Reading a nanobody's interface with a cupin, one substitution at a time

The target is a Cupin 2 conserved barrel domain-containing protein from Sphingomonadaceae, and the sequence here may cover just one domain. Its site is a largely nonpolar surface of helices, strands and loops, rich in methionine and proline. The binder is a 122-residue nanobody. Every structure and outcome below is computed, and none has been confirmed by experiment.

Target sequence: MIQDKKFHIFRADNMAKLAEADIMTMVPPTKGIEEMMACVDAGLPDGTASQVIFSGFGLSLVRVWFKKHFPLPLHSHDADCVYYIIAGGVKLGTEELGPGDGFFIPAGVPYTYRPGAQGVELIEVRNSARFDYRERSTAAFWKKALKTVQENHSDWVQPAAR

Starting nanobody: QVQLVESGGGLVQPGGSLRLSCAASGFTLSGYYTGWYRQAPGKQRELVARFIDDDTKKYADSVKGRFTISGDNAKNTVYLQMNSLKPEDTAVYYCNAAKLKPTGPFELDTYWGQGTQVTVSS

Predicted starting complex, target first:
Amino acid sequence: MIQDKKFHIFRADNMAKLAEADIMTMVPPTKGIEEMMACVDAGLPDGTASQVIFSGFGLSLVRVWFKKHFPLPLHSHDADCVYYIIAGGVKLGTEELGPGDGFFIPAGVPYTYRPGAQGVELIEVRNSARFDYRERSTAAFWKKALKTVQENHSDWVQPAAR
Amino acid sequence: QVQLVESGGGLVQPGGSLRLSCAASGFTLSGYYTGWYRQAPGKQRELVARFIDDDTKKYADSVKGRFTISGDNAKNTVYLQMNSLKPEDTAVYYCNAAKLKPTGPFELDTYWGQGTQVTVSS
């Protein structure tokens, strides 16, 4: 997180992984834990990656990749979120969104979407430098997600897969 | 070094009791999902009991009412009290600790112990 409020340039080849940036606080789920862990053991983390573009002064930008059919659970954040698609696409409810499209989710509102057959690359913009992740899915979601992970994992780990 | 060390396994007669301990070193168990799994020869590893922060516990149906999981944060240790043991409980028992990384919601720091043998036989 940037501490000195002044002019700043950020470069694509010098961005921290979200895992290492300490800007997102996980609110641990208390339901569906065993089912979620089964998905992780089956390779769920191989289907996603995230980089912090910028964090500071009431703003954060995160670049996210989800590989094809990634099973994103229902969740919320404690900050307003704007999503902008760079490549690939998602299904949001009945809407198909592609490059140049986006959506807004207010703080505290649970949401999910489904990355399509080509996956998705998107930017997440929030009106806070730090924010939470509160998982809101069910054991039933994770049981279905396990099948999806198992079916797609070999494709997710291919060097050319996007 | 981060590790989990199980102890308390052994040979016991049917109807007997054992208490398994899992001590963590190199990290604090607070904030981790902790649990006991078991694996009998030729079978897949299965959840026996899970201790989630503060008082949320889950048990396999086959052990409910007989086994109790508990934690002691001061000793950085998780316990499994096993009562009314049956031959079907014979397995290697593994301690597991997992924590969601403060990152992507889909990464875990996961640690496994080396296992402790429990044998229930006449």

Numbering runs sequentially along each chain and follows no antibody scheme. At the start, the binder's Y33, L47, R50 and I52 gather around the target's P28 to M37 stretch, while CDR3 spreads from target L18 and A19 across to L44, F70 and Y133. Each candidate carries one substitution and is compared with the parent, the best design so far.

L108F, in CDR3, seems to enhance predicted affinity. The leucine rests on target M37 and V40, and phenylalanine keeps both while reaching M36. A broad ring probably covers these flexible, greasy helix side chains more fully. This candidate becomes the parent.

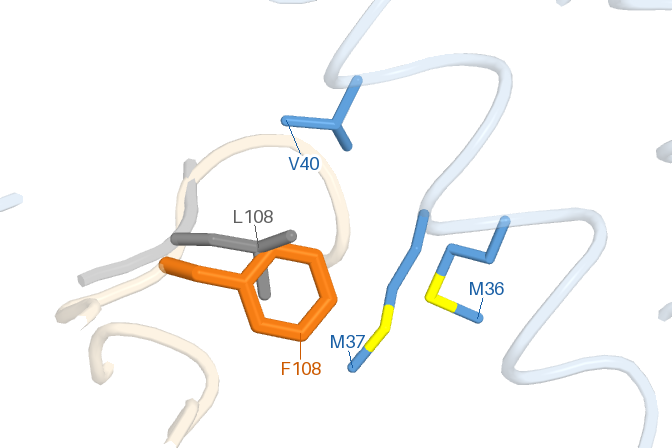
L108F beside target M36, M37 and V40, with the old side chain in gray, the new one in orange and target residues in blue. In every panel, a dashed line is a polar contact in that particular model; the text counts only contacts that most of the models share.

K101Y, also in CDR3, yields a binder predicted to grip far less firmly than the parent. The lysine only grazes target M26, yet with tyrosine the complex has no reliable placement. So slight a contact does not explain the loss.

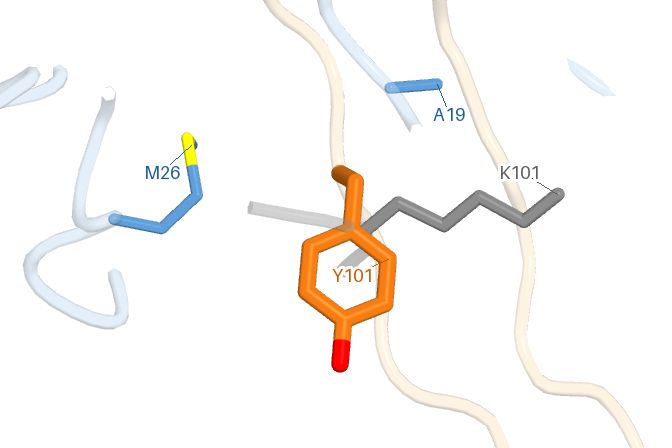
K101Y, laid onto the parent's pose, near target A19 and M26.

For T103R in CDR3, the computed result is a loss of binding relative to the parent. Threonine lies against target A19, and so does arginine. The long, charged side chain finds no new partner and may be an awkward fit here.

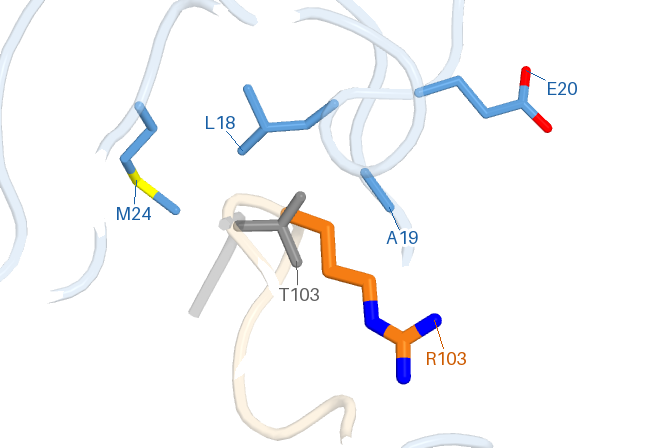
T103R near target L18, A19, E20 and M24.

In the T103N variant, the modelled hold on the target is stronger. Asparagine keeps target A19 and adds L18, which the parent's threonine misses. A compact, neutral side chain may settle better against this helix. T103N joins L108F in the parent.

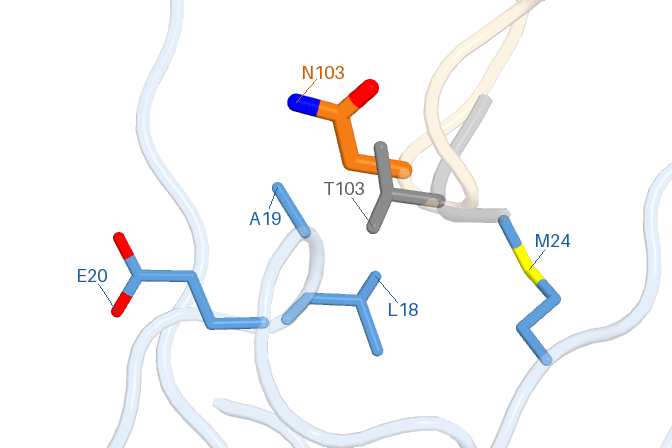
T103N near target L18, A19, E20 and M24.

Should Y33R be adopted in CDR1, the target is expected to be held much more weakly. Tyrosine sits against target P28 and I33 and hydrogen bonds to the backbone of P29. Arginine gives no dependable pose, perhaps because a flexible, charged chain cannot replace a rigid ring on this nonpolar patch.

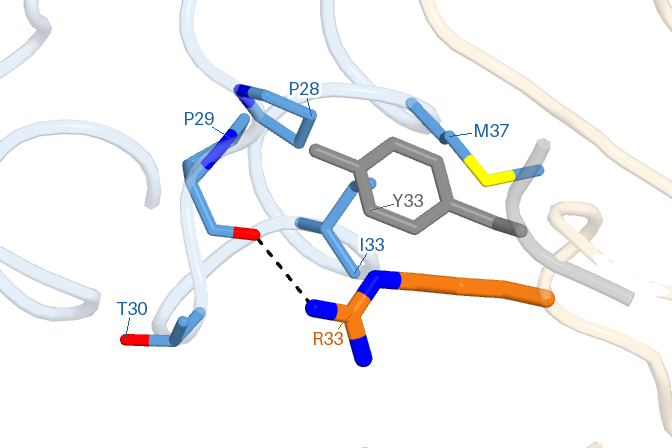
Y33R with target P28, P29, T30, I33 and M37.

With L100W in CDR3, the modelled interface is likely far worse than the parent's. Tryptophan touches the same target residues as leucine: M26, P29 and M36. Elsewhere, binder K58 gains a salt bridge to target E35, but binder Y33, I52 and P102 each lose a contact. The bulky indole may be nudging its neighbors out of place.

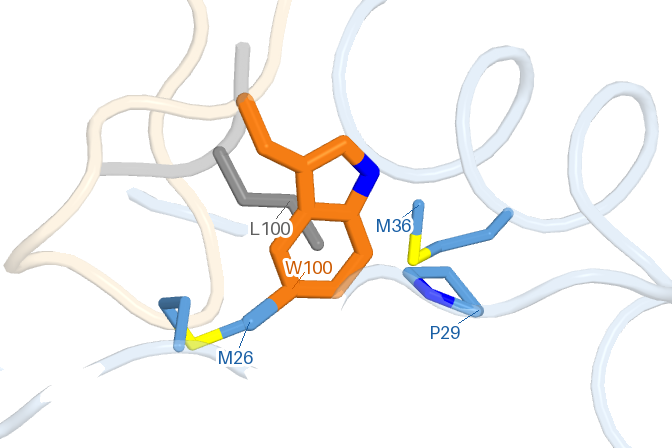
L100W against target M26, P29 and M36.

N103F seems to diminish predicted affinity sharply. Asparagine's packing on target L18 and A19 gives way to packing on A21 and D22, plus a backbone hydrogen bond with A19. Binder L100 also loses target M36, which suggests that accommodating the ring shifts the loop.

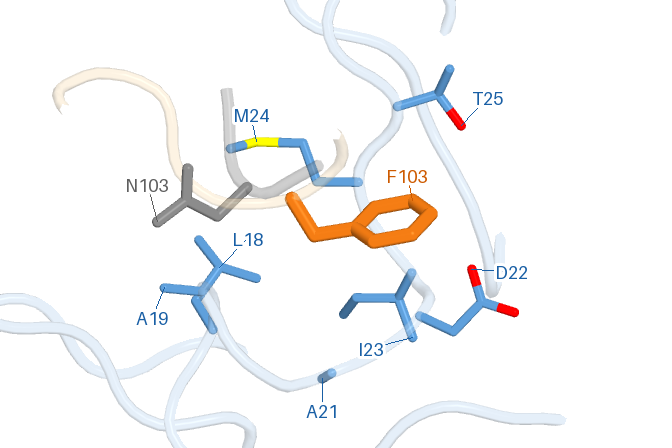
N103F, with the parent laid onto the new pose, near target L18, A19, A21 and D22.

Y33H yields a binder that is modelled to grip much less firmly. No trustworthy pose emerges. Histidine is aromatic, but it is shorter and more polar than tyrosine, and probably cannot both cover target I33 and reach the backbone of P29.

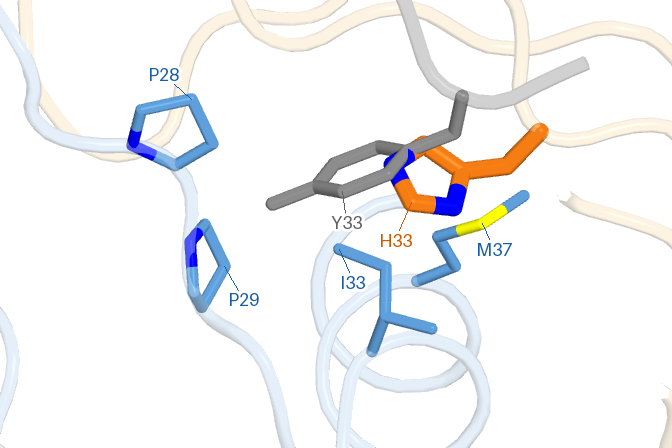
Y33H with target P28, P29, I33 and M37.

Predicted binding for P102Q, in CDR3, comes out below the parent's. Proline nestles against target A19, whereas glutamine merely brushes D22 and M24 through M26. Next door, binder N103 loses target L18. Proline restricts the backbone, so it may be shaping the loop for its neighbors.

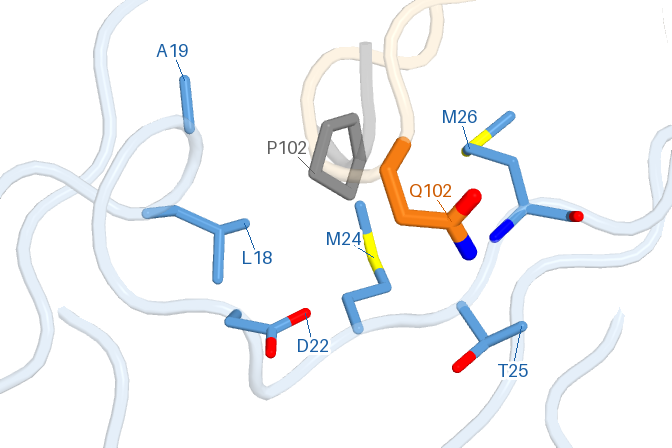
P102Q near target A19, D22, M24, T25 and M26.

In the P102F variant, the computed hold is far weaker. Phenylalanine packs against target M24 and M26 and makes a backbone hydrogen bond with A19, but binder N103 again loses L18, and L100 loses M36. New nonpolar contacts apparently cannot make up for the proline.

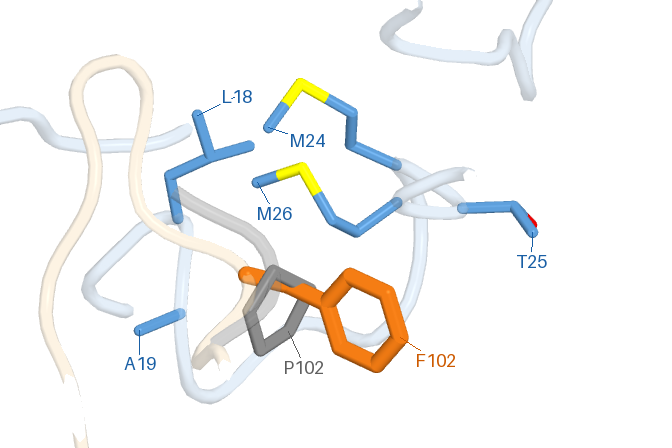
P102F near target L18, A19, M24 and M26.

Should N103G be adopted, the target is predicted to be held more weakly. Glycine forms a backbone hydrogen bond with target M24 but has no side chain to lay on L18 and A19. With arginine and phenylalanine also faring poorly, this position seems to prefer a modest side chain to a large one or none.

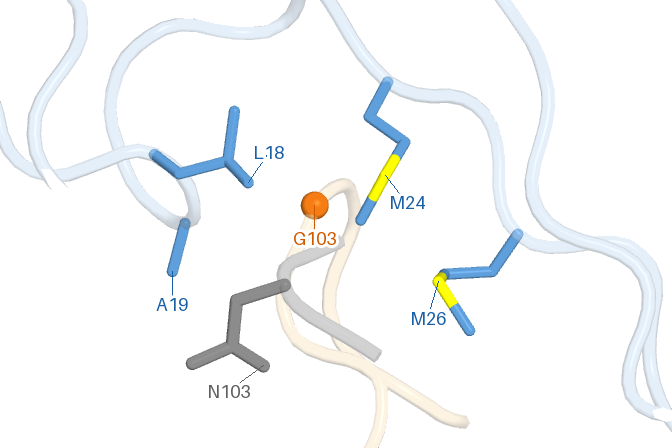
N103G near target L18, A19, M24 and M26.

For K58E in CDR2, the predicted interface is likely much poorer than the parent's. The lysine lies against target E34, with E35 next door. Glutamate yields no convincing pose, plausibly because it brings negative charge to an already acidic spot.

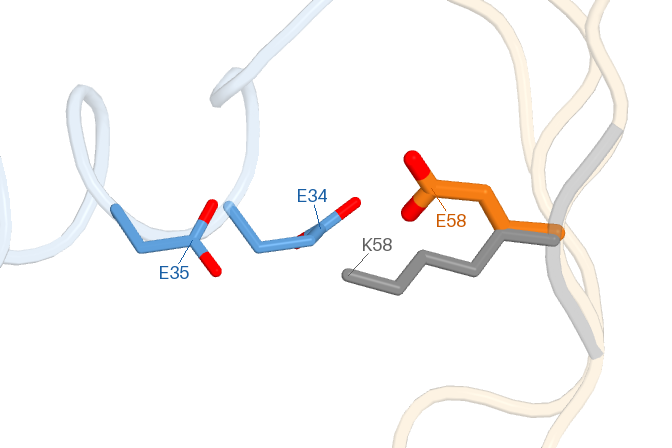
K58E, laid onto the parent's pose, near target E34 and E35.

F106W, in CDR3, seems to cut modelled affinity substantially. Phenylalanine touches target L44, T48, F66 and F70. Tryptophan drops F66 and adds M36, P73 and W142, while binder L100 comes away from target P29 and M36. The larger ring may win its contacts at the expense of the rest of the loop.

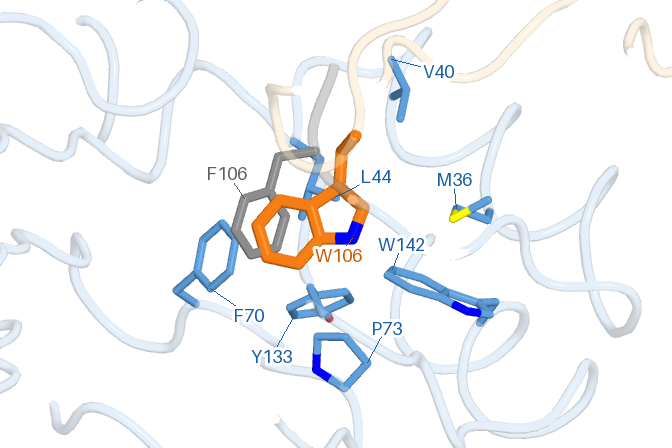
F106W among target M36, L44, F70, P73 and W142.

Y33F yields a binder with a far looser predicted grip. The ring touches target I33 and M37, but the P28 contact and the hydrogen bond to P29 are gone. Only a hydroxyl has been removed, so that bond probably helps position the binder, a reading consistent with the arginine and histidine results.

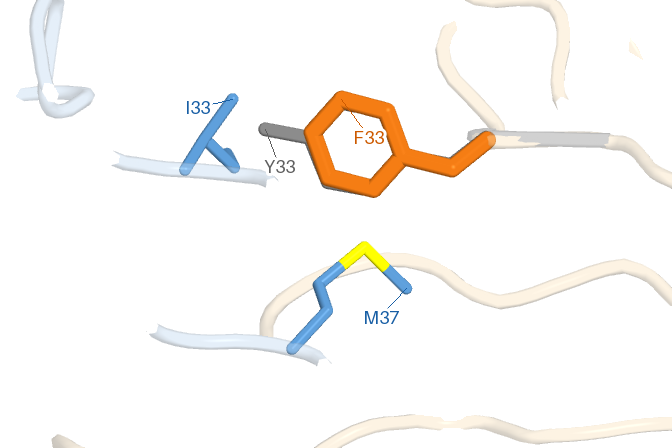
Y33F, with the parent laid onto the new pose, beside target I33 and M37.

For I52S in CDR2, computed binding falls well below the parent's. Isoleucine covers target T30 and I33, while serine makes no lasting contact, and binder Y33 and L100 lose contacts too. Serine is presumably too small and polar to support this part of the interface.

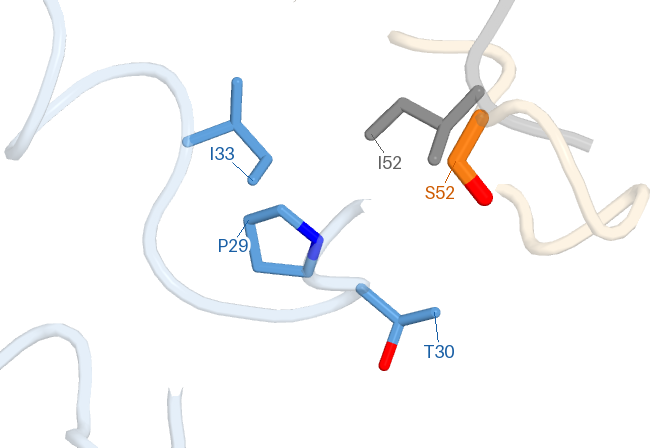
I52S near target P29, T30 and I33.

In the F106I variant, the predicted hold is much stronger. Isoleucine keeps target T48 and F70, gives up L44 and F66, and picks up P45. The contacts alone do not explain so large a gain, but alongside tryptophan it suggests that a compact, branched side chain fits this nonpolar patch more easily than a ring. F106I is carried into the parent.

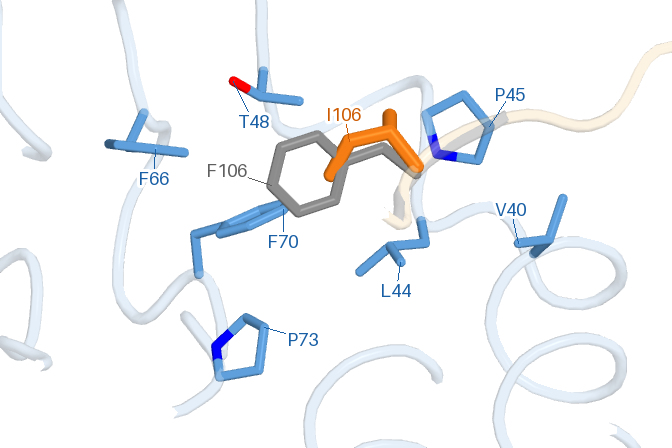
F106I among target L44, P45, T48, F66 and F70.

Should F108L be adopted, restoring the original leucine, the target is expected to be held far more weakly. Phenylalanine spans target M36, M37 and V40, while leucine now reaches only V40. The ring evidently still matters with I106 in place, so F108 stays.

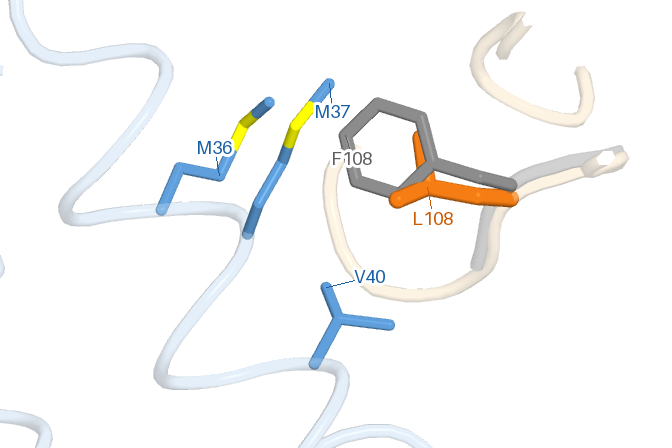
F108L beside target M36, M37 and V40.

The best design overall is T103N/F106I/L108F. It has a confidently modelled interface and is predicted to bind far better than the starting nanobody.

Final nanobody: QVQLVESGGGLVQPGGSLRLSCAASGFTLSGYYTGWYRQAPGKQRELVARFIDDDTKKYADSVKGRFTISGDNAKNTVYLQMNSLKPEDTAVYYCNAAKLKPNGPIEFDTYWGQGTQVTVSS

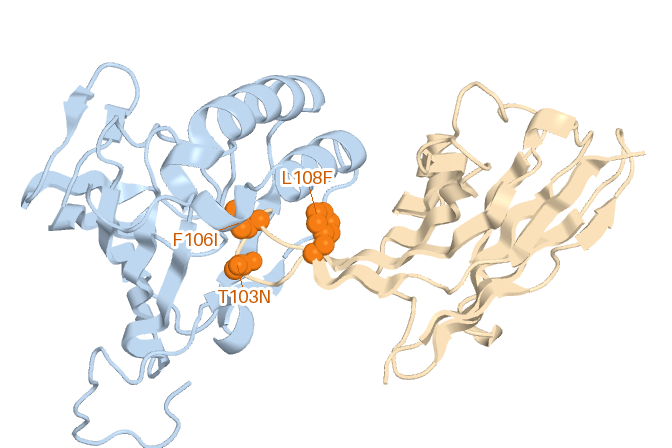
The final complex, with the target in pale blue, the binder in pale orange and the side chains that differ from the start as orange spheres.

For this target, the predictions favor a CDR3 with nonpolar side chains sized to each spot: phenylalanine at 108 over target M36, M37 and V40, isoleucine at 106 against P45, T48 and F70, and leucine at 100 on M26, P29 and M36. Near target L18 and A19, they favor proline at 102 and a compact asparagine at 103. Binder P105 also lies on target M36, P73, Y133 and W142, though no candidate tests it.

Outside CDR3, they favor tyrosine at 33, with its hydrogen bond to the backbone of target P29, and isoleucine at 52 over target T30 and I33. Positive charge appears to suit the area around target E34, where binder K58 is retained and the untested R50 forms a salt bridge. The predictions argue against an acid at 58, tryptophan at 100 or 106, aromatic rings at 101 through 103, and trimming the side chains at 33, 52 or 108. On this surface, a substitution that adds contacts can still lower predicted affinity, so it pays to check what its neighbors give up.